The target here was a DNA-binding protein with a helix-turn-helix domain, from an alphaproteobacterium; the chain studied may be one domain of a longer protein. Helix-turn-helix domains typically use one of their helices to read DNA.

The target's sequence was: MDTSIPMNGGEGTLPMLNAAGEVTTLNAMEADMIRLAISKYNDQMTEVARCLGIGRSTLYRKVAEFGIESGR

The binder was a nanobody, a single antibody domain that reaches its target mostly through three loops, CDR1, CDR2 and CDR3. Its starting sequence was: QVQLVESGGGSVQAGGSLRLSCAASGSTSSIISLGWYRQAPGKQRELVAAIFDDGSTRYADFVKGRFTISRDNAKNTVYLQMNSLKPEDTAVYYCKAIVIAPDPGGGWDSYWGQGTQVTVSS

Residues were numbered straight along each chain as shown, not by an antibody scheme. The site on the target joined helical residues, among them Met45, Tyr60, Arg61, Val63, Ala64 and Glu65, to loop residues such as Asp43, Gln44, Glu69, Ser70 and Arg72. It therefore offered a greasy, partly aromatic patch with charges around it. In the starting model, the binder's Phe52 in CDR2 lay against the target's Arg61 and Ala64, while Trp108 in CDR3 covered a broad area from Ile38 to Ser70. Everything that follows, poses and rankings alike, was computed from predicted structures and judged at the binding interface; nothing was measured in a laboratory. Each mutant was compared with the best design up to that point, the incumbent.

The first mutant carried two replacements: histidine in place of Asp54 in CDR2, and phenylalanine in place of Ile100 in CDR3. Asp54 had formed a salt bridge with the target's Arg61, and Ile100 had rested on its Tyr60. The predicted outcome of the pair was a loss of binding to the target, so the incumbent stayed. The model gave no pose reliable enough to read new contacts from. Losing a full negative charge opposite Arg61 may have contributed, but the two replacements could not be separated.

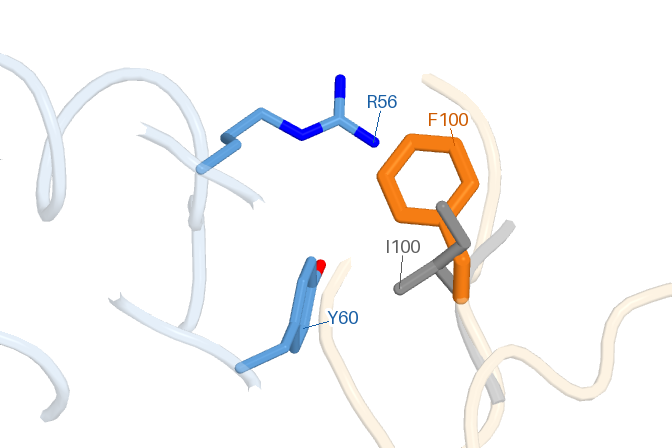
Phenylalanine in place of the binder's Ile100, near target residues Arg56 and Tyr60, with the old side chain in gray, the new one in orange and the target's residues in blue. In every panel, a dashed line is a polar contact in that particular model; some don't hold up in repeat predictions, and the text doesn't count them.

The second mutant had tyrosine in place of Phe52, the CDR2 residue lying against the target's Arg61 and Ala64. Within the binder, this change was predicted to decrease affinity for the target, and the incumbent was kept. Again the pose was too uncertain to show what Tyr52 touched. The replacement adds only a hydroxyl, so a likely reason is that this snug contact had no good place for a polar group.

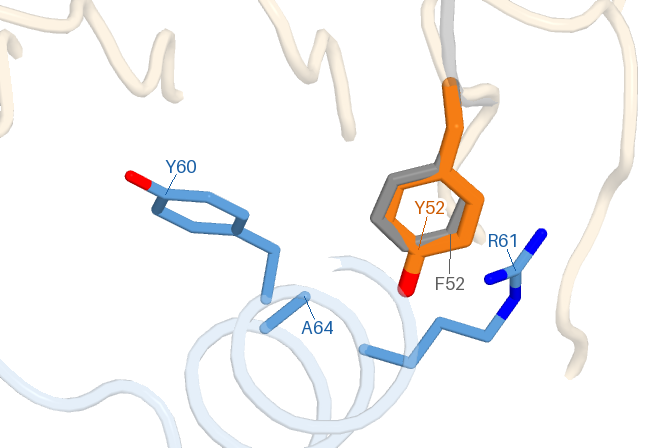
Tyrosine in place of the binder's Phe52, beside target residues Tyr60, Arg61 and Ala64.

The third mutant put leucine in place of Gly105 and glutamate in place of Ser110, both in CDR3. The backbone of Gly105 had hydrogen-bonded to the target's Gln44, and the side chain of Ser110 to its Glu69. With both replacements, interaction with the target was predicted to be disfavoured, and the incumbent stood. No trustworthy pose emerged. Glu110 would have brought a negative charge towards Glu69, so repulsion is a plausible cause, though Leu105 may have shared in it.

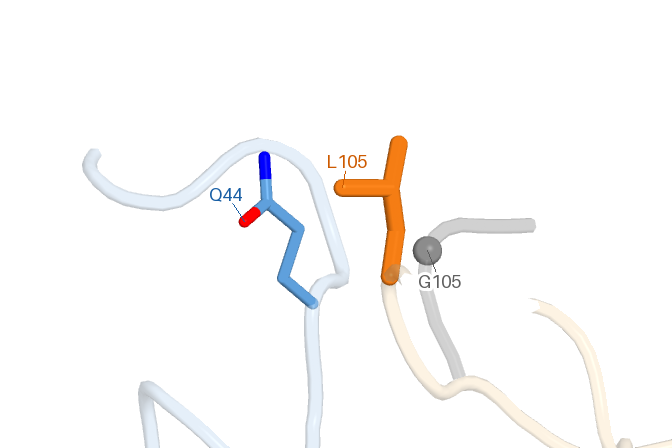
Leucine in place of the binder's Gly105, near the target's Gln44.

The fourth mutant combined valine in place of Ala50, at the edge of CDR2, with histidine in place of Ser110. Ala50 had only grazed the target's Ala64; Ser110 had its hydrogen bond to Glu69. The predicted outcome was a loss of binding to the target, and neither replacement was carried forward. The contacts could not be read with confidence. Both new side chains were larger than the old ones, so crowding is one possibility.

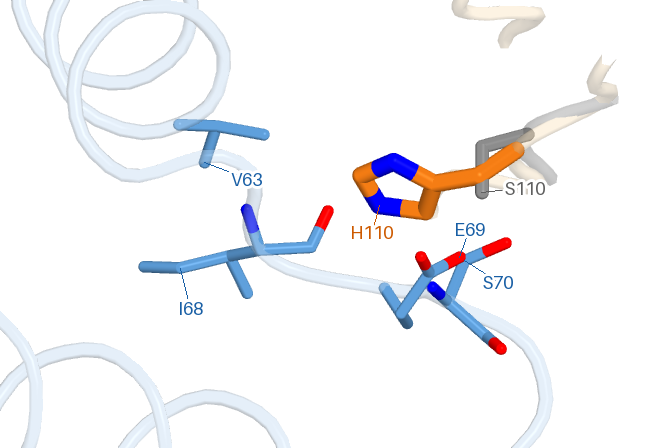
Histidine in place of the binder's Ser110, near target residues Val63, Ile68, Glu69 and Ser70.

In the fifth mutant, alanine stood in place of Ser56, whose side chain had hydrogen-bonded to the target's Arg61. Within the binder, this change was predicted to leave affinity for the target essentially unaltered, and the incumbent stayed. Ala56 made no lasting contact, while Trp108 now also packed against the target's Tyr60. The hydrogen bond from Ser56 probably contributed little overall.

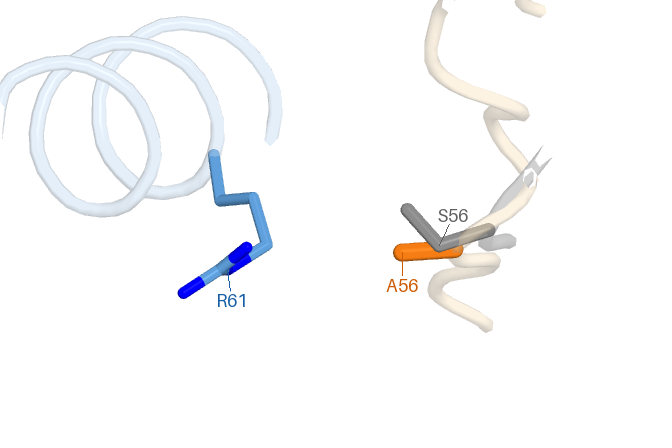
Alanine in place of the binder's Ser56, near the target's Arg61.

The sixth mutant paired glutamine in place of Phe52 with asparagine in place of Gly107. Phe52 still covered Arg61 and Ala64 in the incumbent, and Gly107 sat at the fringe of the target's Asp43. Interaction with the target was predicted to be disfavoured, so nothing changed in the incumbent. The new pose was too doubtful to interpret. Glutamine is polar and lacks an aromatic ring, which could explain the loss, although Asn107 was not tested apart from it.

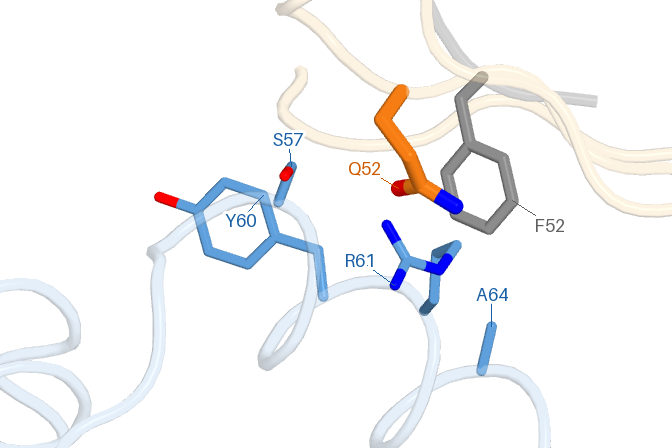
Glutamine in place of the binder's Phe52, near target residues Ser57, Tyr60, Arg61 and Ala64.

The seventh mutant had isoleucine in place of Gly105 and leucine in place of Ser110, the positions that had bonded to the target's Gln44 and Glu69. The predicted outcome was a loss of binding to the target, and the incumbent held. There was no dependable pose. Leucine's side chain cannot hydrogen-bond to Glu69, which may be part of the reason; the share due to Ile105 is unknown.

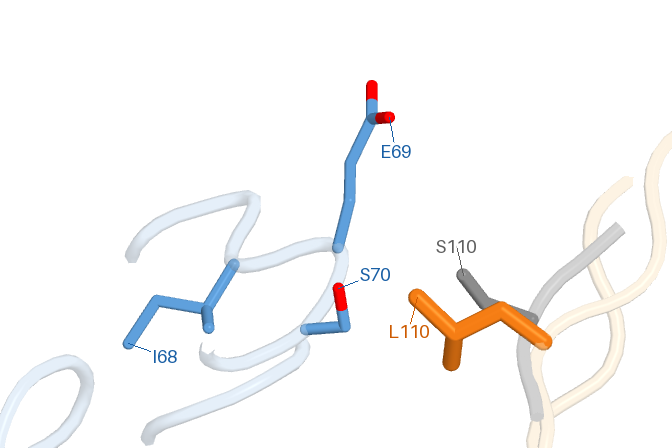
Leucine in place of the binder's Ser110, near target residues Ile68, Glu69 and Ser70.

The eighth mutant had a single replacement, leucine in place of Ala101 in CDR3. Ala101 had made no steady contact with the target. Within the binder, this change was predicted to increase affinity for the target by a large margin, and Leu101 entered the incumbent. Yet Leu101 made no steady contact either. Elsewhere, the backbone of Gly106 now bonded to the backbone of the target's Met45, and Trp108 packed on Tyr60. The effect may have come through the shape of the loop, but the contacts alone do not establish that.

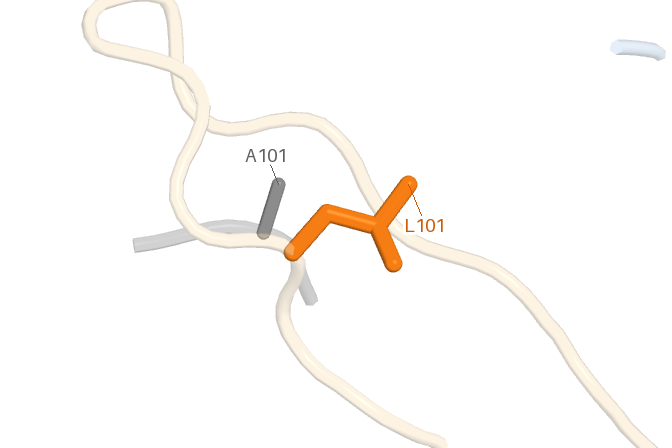
Leucine in place of the binder's Ala101, with no target residue close enough to be drawn.

The ninth mutant, built on that incumbent, had proline in place of Ile100, which packed on the target's Tyr60. Interaction with the target was predicted to be disfavoured, and Ile100 was retained. Pro100 still packed on Tyr60, and new polar contacts appeared: Asp53 with Arg61, the backbone of Leu101 with Arg56, and Asp103 with Thr46. In exchange, Ser56 lost Arg61, Lys96 lost the backbone of Ile68, and Ile98 lost Tyr60. Proline restricts the backbone, so the loop may have settled into a less favourable arrangement.

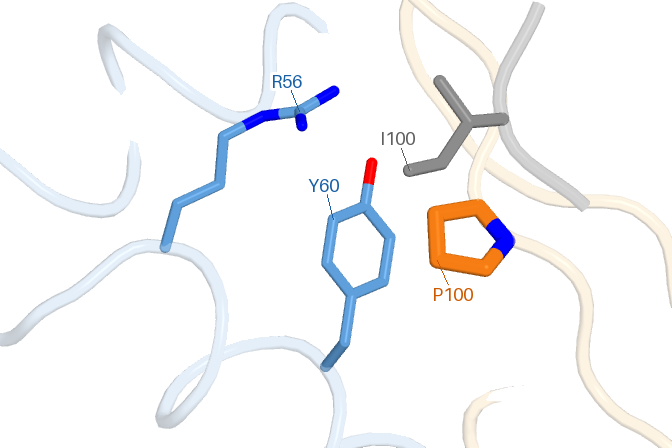
Proline in place of the binder's Ile100, near target residues Arg56 and Tyr60.

The tenth mutant brought leucine in place of Arg58 in CDR2 and serine in place of Gly107 in CDR3. Arg58 had packed on the target's Glu65 and formed a salt bridge with it; Gly107 had lightly touched Asp43, Gln44 and Tyr60. The predicted outcome was a clear gain in binding to the target, and both replacements were carried forward. Leu58 still packed on Glu65, without the salt bridge, and the side chain of Ser107 hydrogen-bonded to Gln44. The backbone of Thr57 also reached Arg61, and Ser110 bonded to the backbone of Ser70. These added hydrogen bonds may have outweighed the lost charge pair, but credit could not be divided between the two replacements.

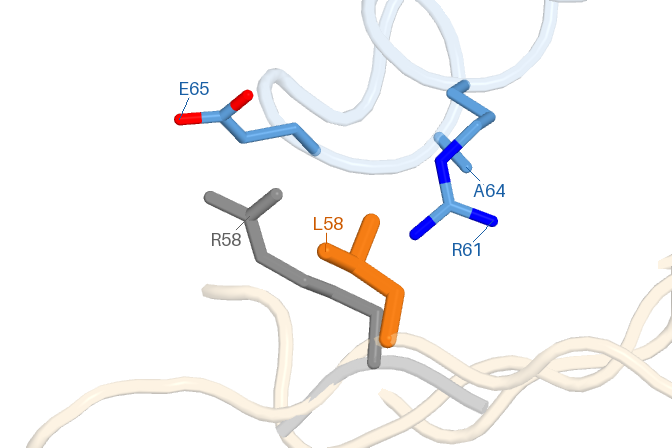
Leucine in place of the binder's Arg58, near target residues Arg61, Ala64 and Glu65.

The eleventh mutant had tyrosine in place of Ile32 in CDR1 and leucine in place of Ser56. Ile32 had packed on the target's Tyr60, and Ser56 had bonded to Arg61. Within the binder, the two changes together were predicted not to alter affinity for the target appreciably, and the incumbent remained. Tyr32 kept its place on Tyr60, and Leu56 packed on Arg61. Leu58 shifted from Glu65 to Arg61, and Thr57 lost its bond there. Gains and losses seem to have balanced.

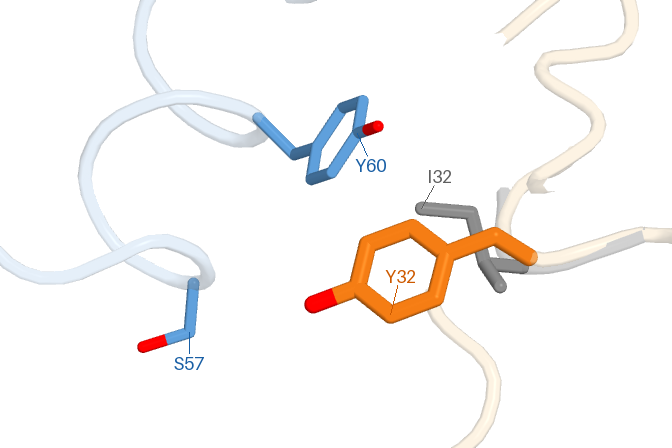
Tyrosine in place of the binder's Ile32, near target residues Ser57 and Tyr60.

The twelfth mutant had serine in place of Gly105 and arginine in place of Gly106. In the incumbent, the backbones of both glycines had bonded to the target, Gly105 at Met45 and Thr46, Gly106 at Met45. Interaction with the target was predicted to be essentially unaffected, and both glycines stayed. The backbone of Ser105 now reached Gln44 and Arg72, while Arg106 packed on Arg72 despite their like charges. Ser107 turned from Gln44 to the backbone of Asp43, and Ser110 lost its bond to Ser70. The new contacts probably offset the old ones.

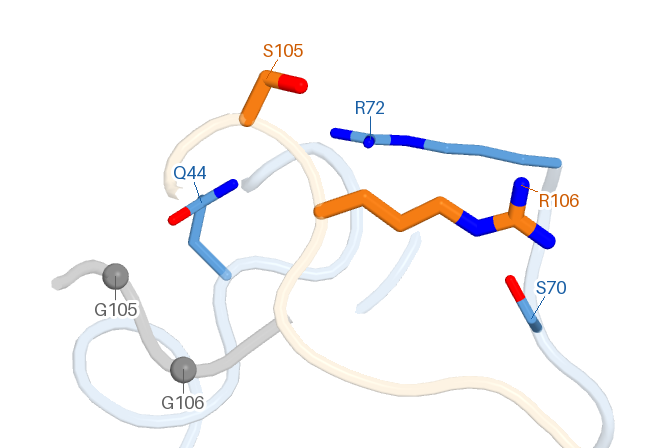
Arginine in place of the binder's Gly106 and serine in place of Gly105, near target residues Gln44, Ser70 and Arg72.

The thirteenth mutant joined alanine in place of Ile32 to phenylalanine in place of Trp108. Ile32 had packed on the target's Tyr60; Trp108 had spread across Ile38, Asp43, Met45, Tyr60, Val63 and the loop from Ile68 to Ser70, with a hydrogen bond to Asp43. The predicted outcome was no real change in binding to the target, and the incumbent stood. Ala32 hardly reached Tyr60. Phe108 gave up Tyr60 and Ile68 but kept most of the other packing, and its backbone bonded to that of Asp43. Keeping an aromatic ring there may have preserved enough of the contact.

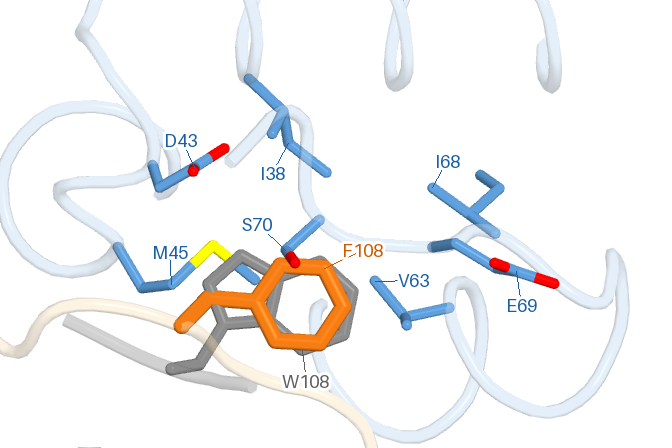
Phenylalanine in place of the binder's Trp108, near target residues Ile38, Asp43, Met45, Val63, Ile68, Glu69 and Ser70.

The fourteenth mutant had asparagine in place of Ser30 in CDR1, a residue without steady contact with the target. Within the binder, this change was predicted to leave affinity for the target about the same, and Ser30 stayed. Asn30 made no steady contact either, which fits a replacement of one polar residue by another away from the interface.

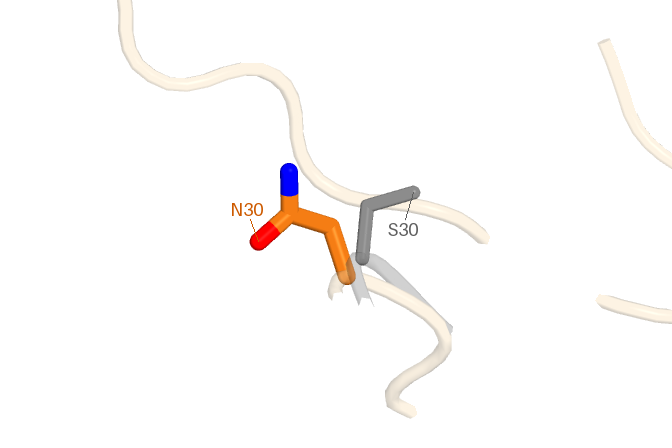
Asparagine in place of the binder's Ser30, with no target residue close enough to be drawn.

The fifteenth mutant had leucine in place of Ile100 and proline in place of Asp103. Ile100 had packed on the target's Tyr60, and Asp103 had come only marginally near Gln44. Interaction with the target was predicted to be much the same, and the incumbent was kept. Leu100 still packed on Tyr60, as expected of a side chain of similar size and greasiness. Gly105 lost its backbone bonds to Met45 and Thr46, while Ser107 gained one to the backbone of Asp43.

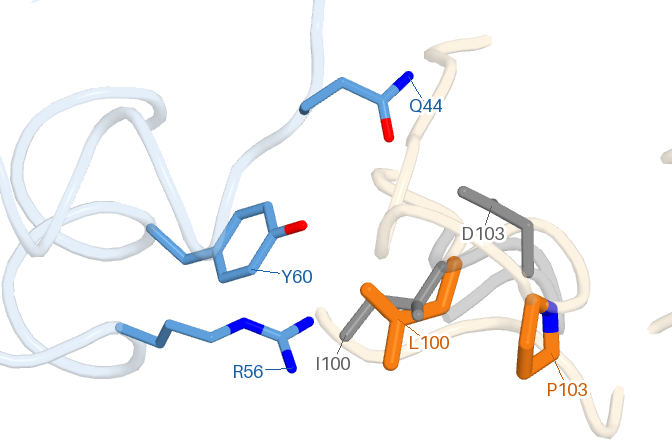
Leucine in place of the binder's Ile100 and proline in place of Asp103, near target residues Gln44, Arg56 and Tyr60.

The sixteenth mutant had threonine in place of Ile100 and tyrosine in place of Asp109. Ile100 had its packing on the target's Tyr60; Asp109 had a salt bridge with Arg72 and a hydrogen bond to Ser70. The predicted outcome was no real change in binding to the target, and neither replacement was adopted. Thr100 hydrogen-bonded to Arg56 and Tyr60, and Tyr109 packed on Arg72 without the salt bridge. The backbones of Pro104 and Ser110 gained bonds to Thr46 and Ser70, which may have made up for the lost charge pair.

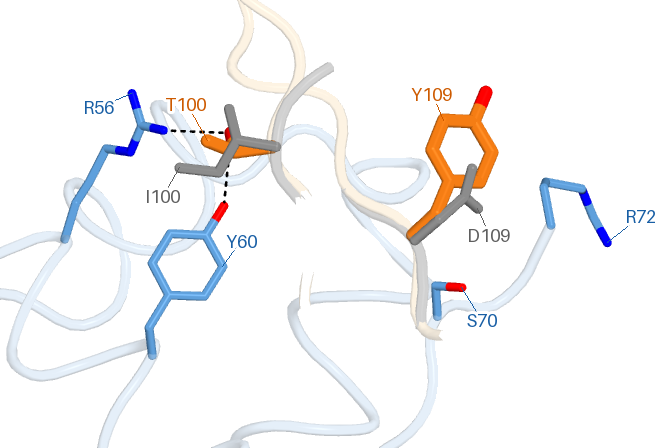
Tyrosine in place of the binder's Asp109 and threonine in place of Ile100, near target residues Arg56, Tyr60, Ser70 and Arg72.

The seventeenth mutant again had tyrosine in place of Phe52, this time in an incumbent that held Leu58, Leu101 and Ser107. Phe52 still packed on the target's Arg61 and Ala64. Within the binder, this change was predicted to decrease affinity for the target by a large margin, and Phe52 was retained. Once more the pose was too uncertain to read. The added hydroxyl remained the simplest suspect.

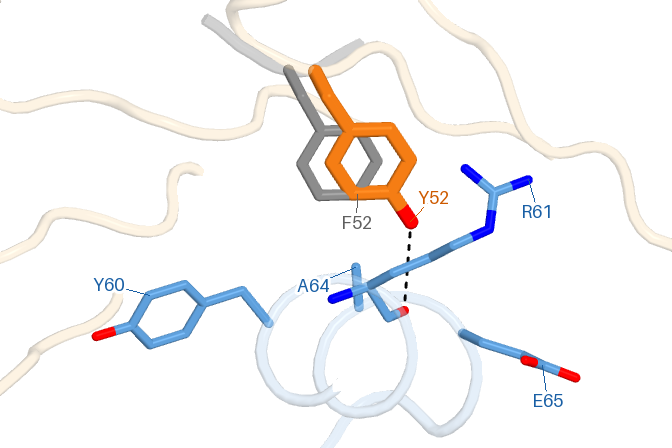
Tyrosine in place of the binder's Phe52 in the later design, near target residues Tyr60, Arg61, Ala64 and Glu65.

The eighteenth mutant combined asparagine in place of Ser30 with proline in place of Ile100. Ser30 had no steady contact with the target, and Ile100 packed on Tyr60. Interaction with the target was predicted to be clearly favoured, and both replacements joined the incumbent. Pro100 still packed on Tyr60, Asn30 touched nothing steadily, and Gly105 lost its backbone bonds to Met45 and Thr46. The contacts do not explain the gain. Asn30 alone had made no real difference in this same background, so Pro100 or the combination probably mattered; proline had ranked worse before Leu58 and Ser107 were present.

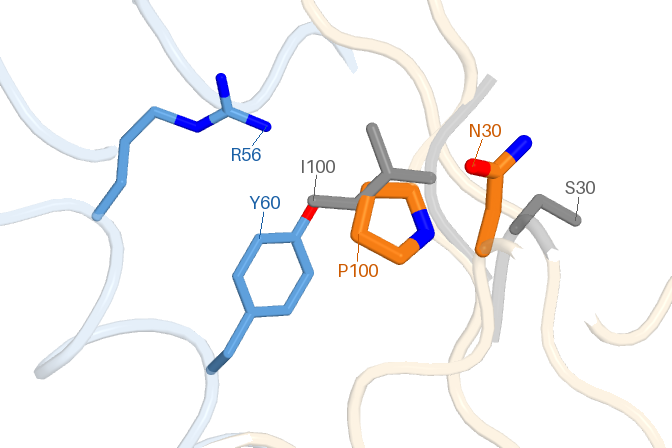
Proline in place of the binder's Ile100 and asparagine in place of Ser30, near target residues Arg56 and Tyr60.

That mutant was the best of the series, predicted to bind far better than the starting design. It carried Asn30, Leu58, Pro100, Leu101 and Ser107, and its modelled interface was a confident one.

The sequence of this best design was: QVQLVESGGGSVQAGGSLRLSCAASGSTSNIISLGWYRQAPGKQRELVAAIFDDGSTLYADFVKGRFTISRDNAKNTVYLQMNSLKPEDTAVYYCKAIVPLPDPGGSWDSYWGQGTQVTVSS

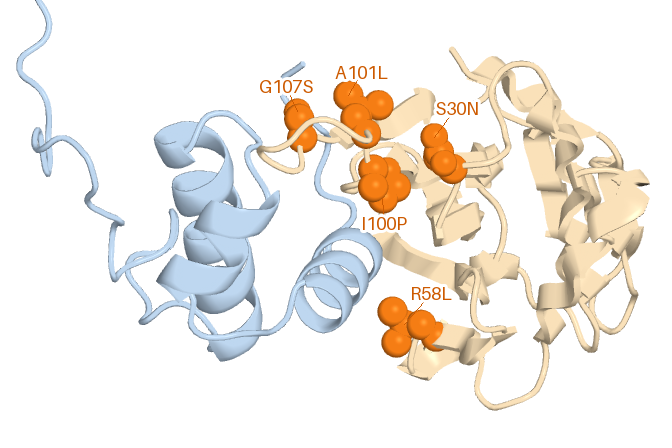
The whole complex of the best design, with the target in pale blue, the binder in pale orange and the side chains that differ from the start as orange spheres.

What, then, did this target want from a binder? The predictions favored an aromatic, purely greasy side chain at position 52, against Arg61 and Ala64: tyrosine lost there twice on its own, and glutamine lost in company. At position 108 they favored a large aromatic residue over Met45, Val63 and the Glu69–Ser70 loop; phenylalanine held level, though only alongside another replacement. Position 110 appeared to want a small hydroxyl near Glu69 and Ser70, since glutamate, histidine and leucine all ranked worse, each with a partner that may share the blame.

At position 58, leucine packed on Glu65 served well together with Ser107, so a salt bridge there was not essential. Leucine at 101 was the clearest single gain, though its contacts did not show why. Position 100 needed some contact with Tyr60, but its best residue depended on the background: proline lost in one and was part of a gain in another. Positions 32 and 56 were forgiving.

The predictions advised against polar groups at 52 and, more tentatively, against bulk or negative charge at 110, the loss of Asp54 opposite Arg61, and large greasy side chains at 105. They also showed that counting contacts was a poor guide: hydrogen bonds came and went with little effect, while the largest gain came from a residue that made no steady contact when it was introduced.